# Designing a minibinder for NusG

The target is the transcription termination/antitermination protein NusG.

Target sequence: MSEAHWYVVHTYSGYENKVKVDIEKTIENRNLQDQILEVSVPLESVIELKNGVEKKADKKMFPGYVLIHMIMNDDTWYVVRNTRGVTGFVGPGSKPVPLTEDEMASLGFRNEEVIVDFEVGDTVVVISGAWKDTVGAIKSINEGKKSITINVEMFGRETPVELNFNEIKKM

Starting binder: NEYERIRDRFIALMESDSDDLEAVIDELFDLNQELGDVEYRGGLSPESREAYNALYEAIVAFTYELMARLQ

Predicted starting complex, target first:
Amino acid sequence: MSEAHWYVVHTYSGYENKVKVDIEKTIENRNLQDQILEVSVPLESVIELKNGVEKKADKKMFPGYVLIHMIMNDDTWYVVRNTRGVTGFVGPGSKPVPLTEDEMASLGFRNEEVIVDFEVGDTVVVISGAWKDTVGAIKSINEGKKSITINVEMFGRETPVELNFNEIKKM
Amino acid sequence: NEYERIRDRFIALMESDSDDLEAVIDELFDLNQELGDVEYRGGLSPESREAYNALYEAIVAFTYELMARLQ
């Protein structure tokens, strides 16, 4: 009852961002931030050649769909369903059915939680950035920031350096 | 009688042959909102819900057709 889930909402093509903005305005106007937590139009980055130059562009992963992290009740349903451009929630008989964890993974929808096998004391090598090729033991792990700290020796002194998970590789 | 009013307005929009497709789509959005209001109020028999669902599907299908013509 008080748990939020991810729901799929169908819109007319081209209305995804308008729907997102309008729902976000209604959330603010009615103070629904505790019940409708996030409205997402998932994008994927692609590289396009434009006039012979590579350019990053964002493309909609699911044209005609918006994903909403929300507590489902009659009032939140009404806010979403009656937003202009929304045709309804995806589900059997238009009944809202929350996404399962497997469905979230299959859609490639990003979940900010990352499962890592790093432990304090593990030896890692830095694979990118200013500290590239530096080897060190993990001093601490911050899963919330998705970072670790190693000590790096500089001029005979140990200096703590914070690195993102994607900047390191377990040895 | 609310079903018949919405249905009759939808039929009128389909038959209007208007060149202002954006205006027609806006009215179809209004009808879709009225359908959502009906569902929010609840109390529909299974037969009435089935009829409203069929009307909803028809309105959505026609709206898609008009949007394709705008491209």

All structures and outcomes here are computed predictions, with no binding measurements behind them.

## The faces of helices 2 and 3

What does Y56W/M67L, in binder helix 3, do to the starting design?

The pair is predicted to be helpful and becomes the reference. W56 keeps tyrosine's packing on target T87 and its hydrogen bond to that residue's backbone, while the broader ring also lies against target R81. L67, like methionine, rests on target Y12 and Y15. Binder E39 and N53 gain polar contacts with target R81, while binder N32 loses its bonds to target R81 and V86. Neither edit can be credited alone.

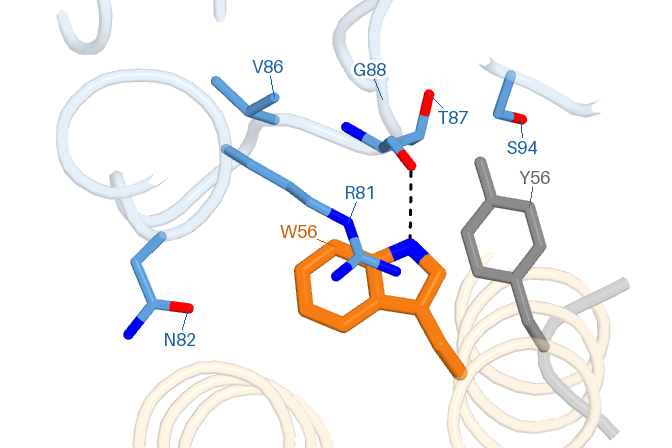
Y56W is shown with the old side chain gray, the new one orange, and target residues, including R81 and T87, blue. Here and below, any dashes link polar atoms that lie close in one sampled model; a bond that most other predictions lack is treated as absent in the text.

How does D37P fare in helix 2?

It is predicted to be very harmful. D37 hydrogen-bonds to target Y78 and N82, whereas the variant cannot be placed reliably on the target. Proline lacks those bonding groups and probably disturbs the helix too.

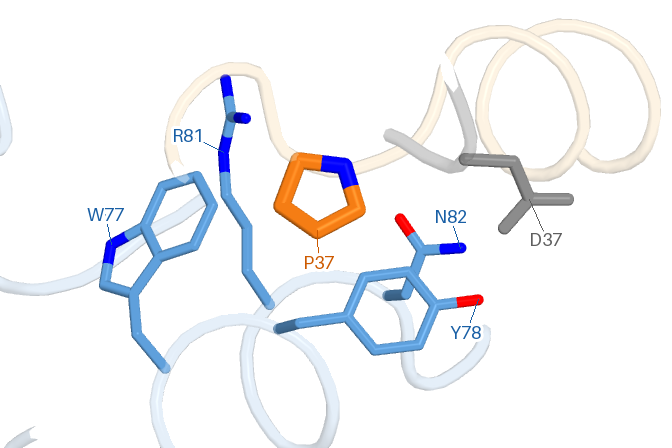
D37P is overlaid on the reference pose beside target Y78 and N82.

What follows from F29M, earlier in that helix?

The prediction is that it is helpful, and M29 joins the reference. Methionine lies against target Y12, Y15 and R84, as phenylalanine does. Binder Q33 gains contacts with target R84 and the N82 backbone, although binder D37 loses its bond to N82 and binder L67 leaves Y15. A flexible side chain may let its neighbors settle better.

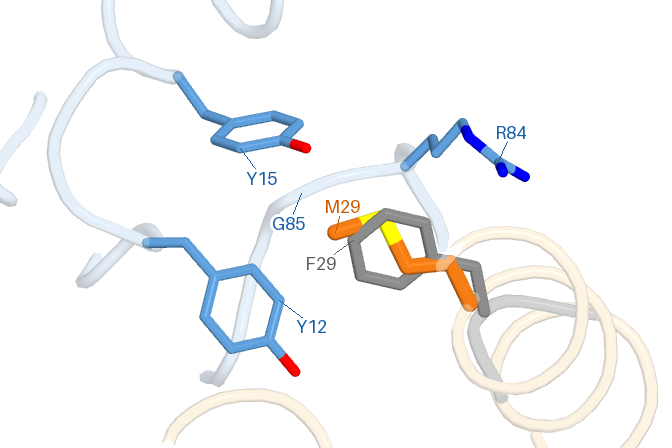
F29M appears with target Y12, Y15 and R84.

## The loop and the middle of helix 2

What happens when L44A shortens a side chain in the binder's loop?

This edit is predicted to be harmful. Leucine rests against target D74 and W77, while alanine makes no lasting contact, probably because it cannot reach them.

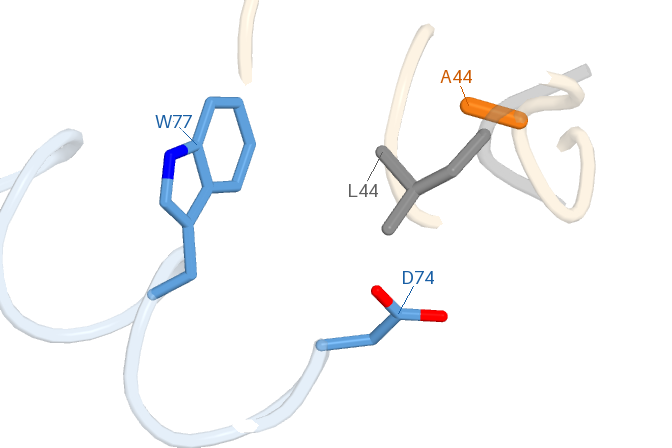
L44A is shown beside target D74 and W77.

And when G36T adds a side chain to helix 2?

The addition is predicted to be harmful. Glycine only grazes target Y78 and N82; threonine packs against both, plus target W77 and R81. However, binder Q33 loses bonds to target N82 and R84, suggesting that filling this space displaces more useful contacts.

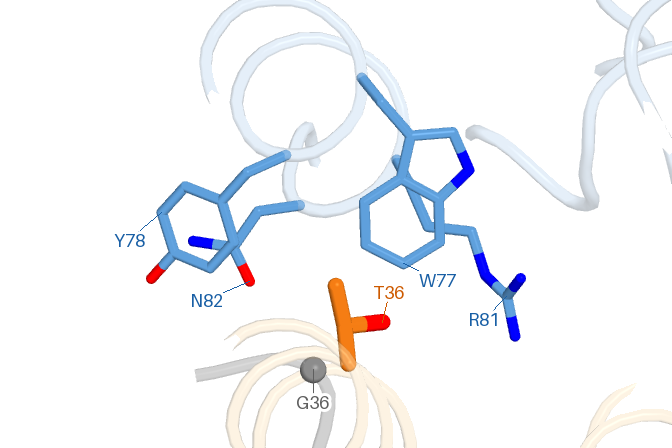
G36T faces target W77, Y78, R81 and N82.

What does lengthening an amide in helix 2 with N32Q do?

It is predicted to be helpful, so the reference takes on Q32. Asparagine by now only brushes target Y12 and N82. Glutamine hydrogen-bonds to target Y12 and the V86 backbone, plausibly because its extra carbon brings the amide within reach.

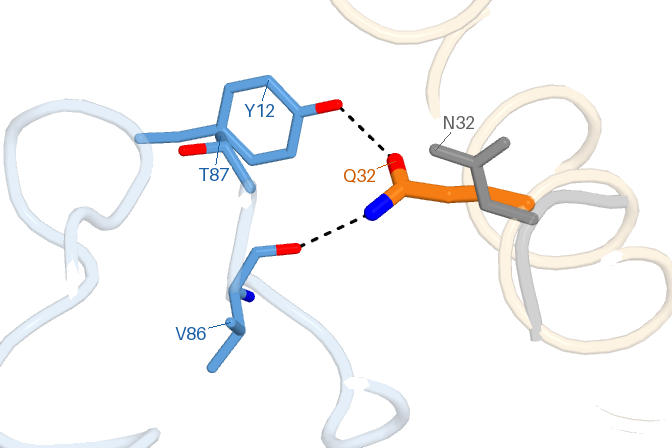
N32Q is drawn with target Y12, V86 and T87.

How does E15Q/L35I, in helices 1 and 2, compare with that reference?

Together the edits are predicted to be very harmful. Neither position touches the target steadily, before or after, so direct contacts do not explain it. Elsewhere, binder Q32 loses its bond to target V86 and binder Q33 rearranges. The helix may shift, but the trial cannot say which edit is responsible.

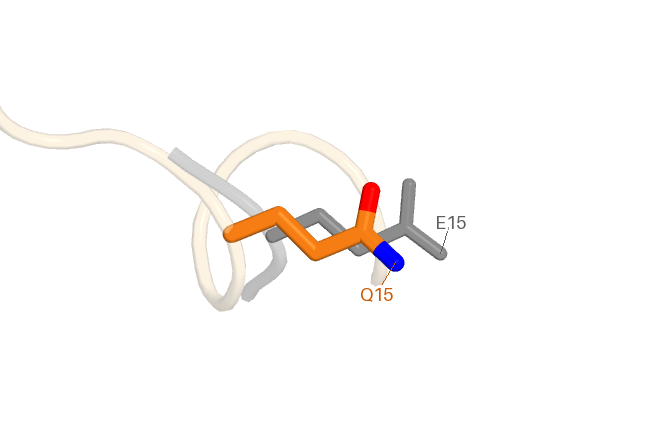
E15Q is shown with no target residue close enough to draw.

## Helix 3 and the region around the loop

What is the effect of N53F/T63V in helix 3?

The combination is predicted to be harmful. N53 skims target R81 and S94, whereas F53 packs against target G93 and S94. V63 keeps threonine's contact with target Y12. Binder Q32 loses its bond to target V86 and binder L44 leaves target W77, which may outweigh the new packing. The edits' separate effects are unknown.

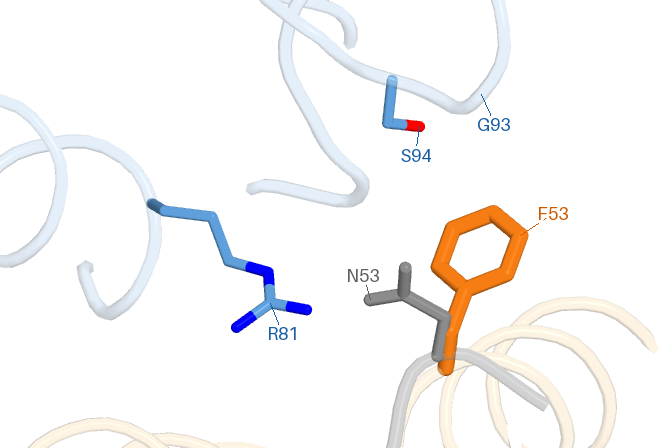
N53F appears near target R81, G93 and S94.

What about an aromatic ring in the loop, L44Y?

It is predicted to be harmless, performing about the same, and the reference keeps leucine. Both side chains lie against target D74 and W77. Taken with L44A, this suggests that reaching the patch matters more than aromatic character.

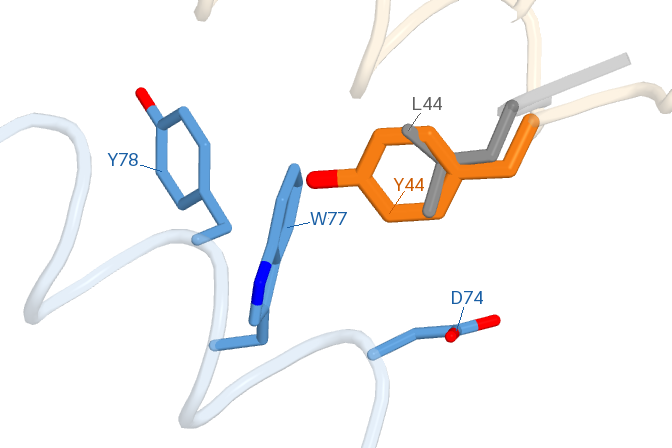
L44Y is shown with target D74, W77 and Y78.

How does the design respond to W56L in helix 3?

This edit is predicted to be very harmful. Leucine scarcely meets target R81 and T87, where tryptophan packs, and its side chain cannot hydrogen-bond to the T87 backbone. Binder E39 also loses its salt bridge to R81. The site appears to suit a ring carrying a hydrogen-bond donor, as both tyrosine and tryptophan do.

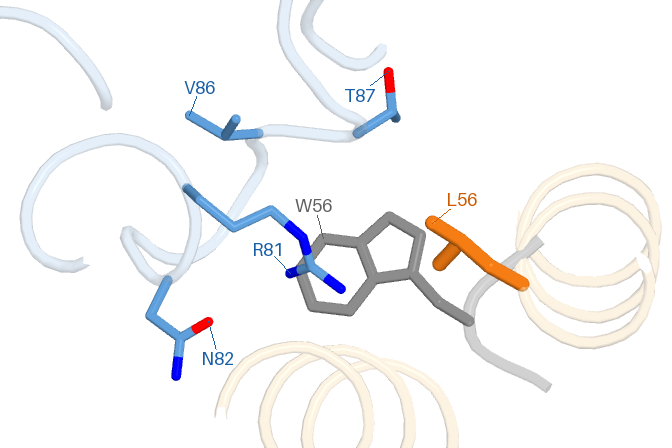
W56L is drawn beside target R81, V86 and T87.

What comes of Y40D/L44I, spanning helix 2 and the loop?

The predicted effect is very harmful. D40 still touches target Y78 but loses tyrosine's packing and hydrogen bond with target D75, whose negative charge may repel it. I44 loses leucine's hold on target D74 and W77, perhaps because it branches differently. Either edit, or both, could account for the decline.

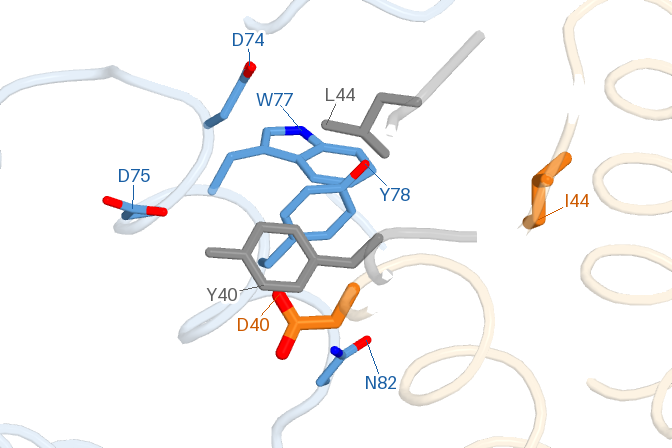
Y40D/L44I appears with target D74, D75, W77 and Y78.

## The polar center and the edges along helix 3

What does a positive charge in helix 2, Q32K, do?

It is predicted to be very harmful. Lysine keeps the bond to the target V86 backbone but loses the one to target Y12, and binder Q33 loses its bond to target R84. Unlike an amide, lysine's side chain cannot accept a hydrogen bond, and its charge may sit poorly near the target's arginines.

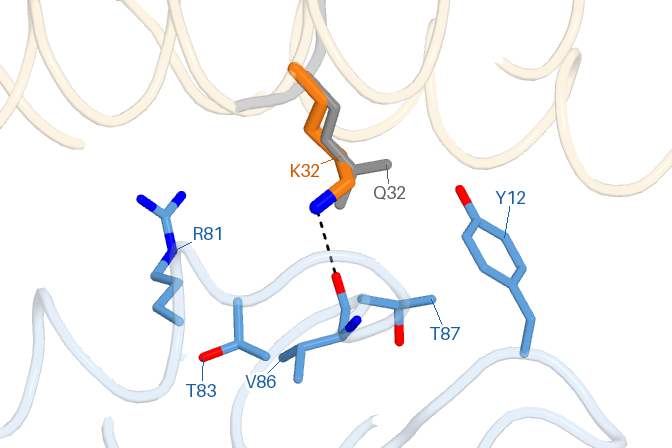
Q32K is shown among target Y12, R81 and V86.

How does N53H fare in helix 3?

The swap is predicted to be harmless, with no clear gain, so N53 stays. Asparagine lightly touches target R81 and S94, and histidine only grazes S94. Neither seems to contribute much.

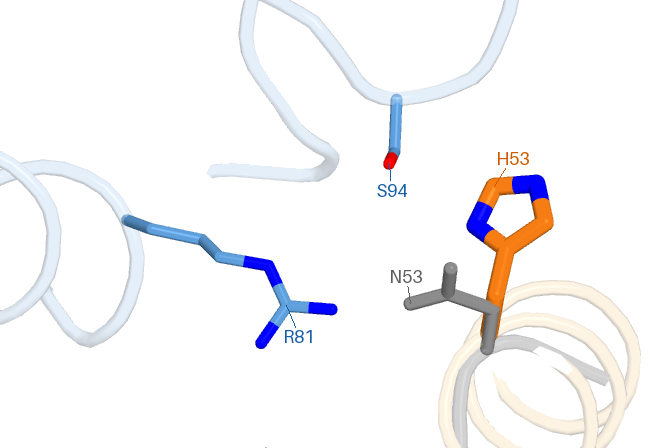
N53H appears beside target R81 and S94.

What happens with L67P, near the end of that helix?

Proline here is predicted to be harmful. Leucine's packing against target Y12 disappears, as does that of binder V60. Lost hydrophobic contact and a distorted helix are both plausible causes.

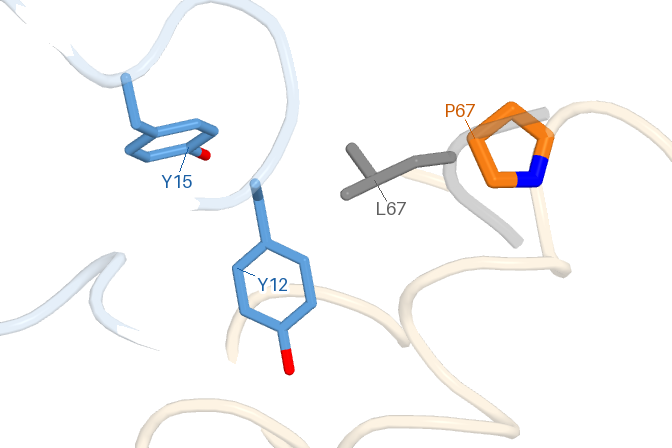
L67P is drawn with target Y12 and Y15.

What does Q33R change in helix 2?

The edit is predicted to be harmful. The bond from the residue's own backbone to target N82 survives, but glutamine's side-chain bonds to the N82 backbone and target R84 do not. Binder D26 also loses its backbone bond to R84. Repulsion between the arginines may contribute.

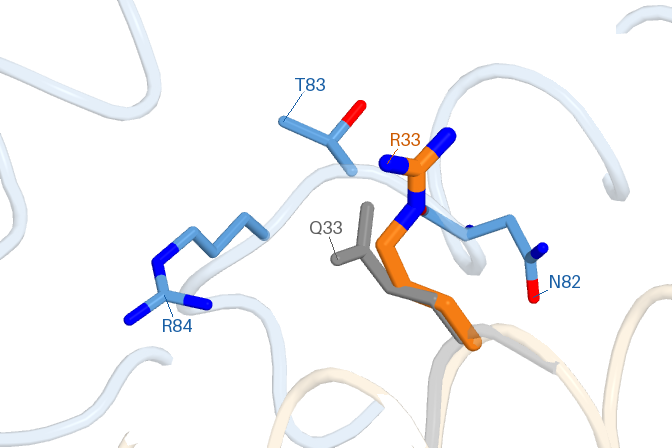
Q33R faces target N82, T83 and R84.

What if both amides change, in Q32S/Q33F?

This pair is predicted to be very harmful. S32 gives up the bonds to target Y12 and V86 and merely brushes target N82. F33 keeps its own backbone bond to N82 and packs there, but loses glutamine's side-chain bonds. Binder L44 also leaves target D74 and W77. The lost polar network is a likely cause, though neither edit is isolated.

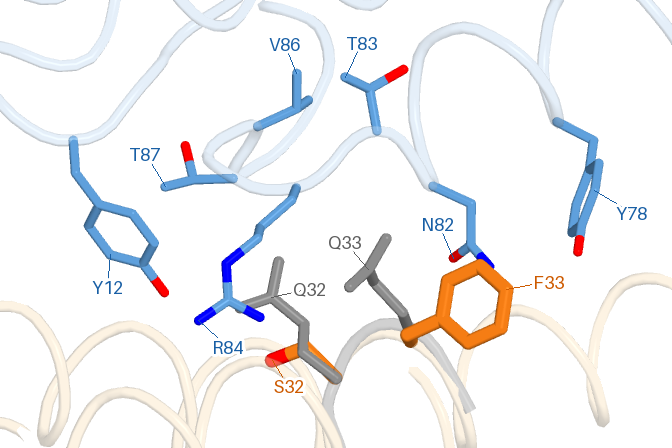
Q32S/Q33F is shown with target Y12, N82, R84 and V86.

## The whole interface

The best design carries F29M/N32Q/Y56W/M67L. It is predicted to be far better than the start, with a confidently modelled interface.

Final binder: NEYERIRDRFIALMESDSDDLEAVIDELMDLQQELGDVEYRGGLSPESREAYNALWEAIVAFTYELLARLQ

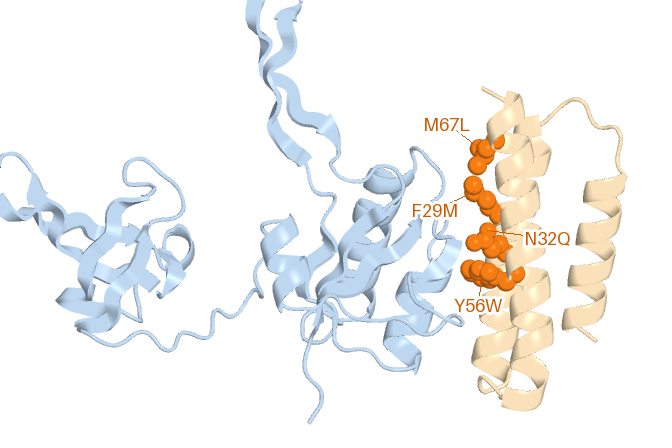
The final complex shows the target in pale blue and the binder in pale orange, with side chains that differ from the start as orange spheres.

On binder helix 2, the predictions favor a flexible hydrophobic methionine at 29 and neutral glutamines at 32 and 33, which bond to target Y12, N82, R84 and V86. Acidic binder residues surround them: D26 and D30 pair with target R84, E39 pairs with target R81, and D37 bonds to target Y78. Binder Y40 meets target D75 and Y78, while leucine or tyrosine at loop position 44 covers target D74 and W77.

On helix 3, they favor a hydrogen-bonding aromatic at 56, against target R81 and T87. Binder V60, T63, Y64 and L67 gather around target Y12, with Y64 also bonding to target H10 and T11.

The predictions argue against proline at binder positions 37 and 67, positive charge at 32 or 33, threonine in place of glycine at 36, and trimming 44 to alanine or 56 to leucine. They also disfavor extra packing that comes at the expense of the hydrogen bonds made by binder Q32 and Q33.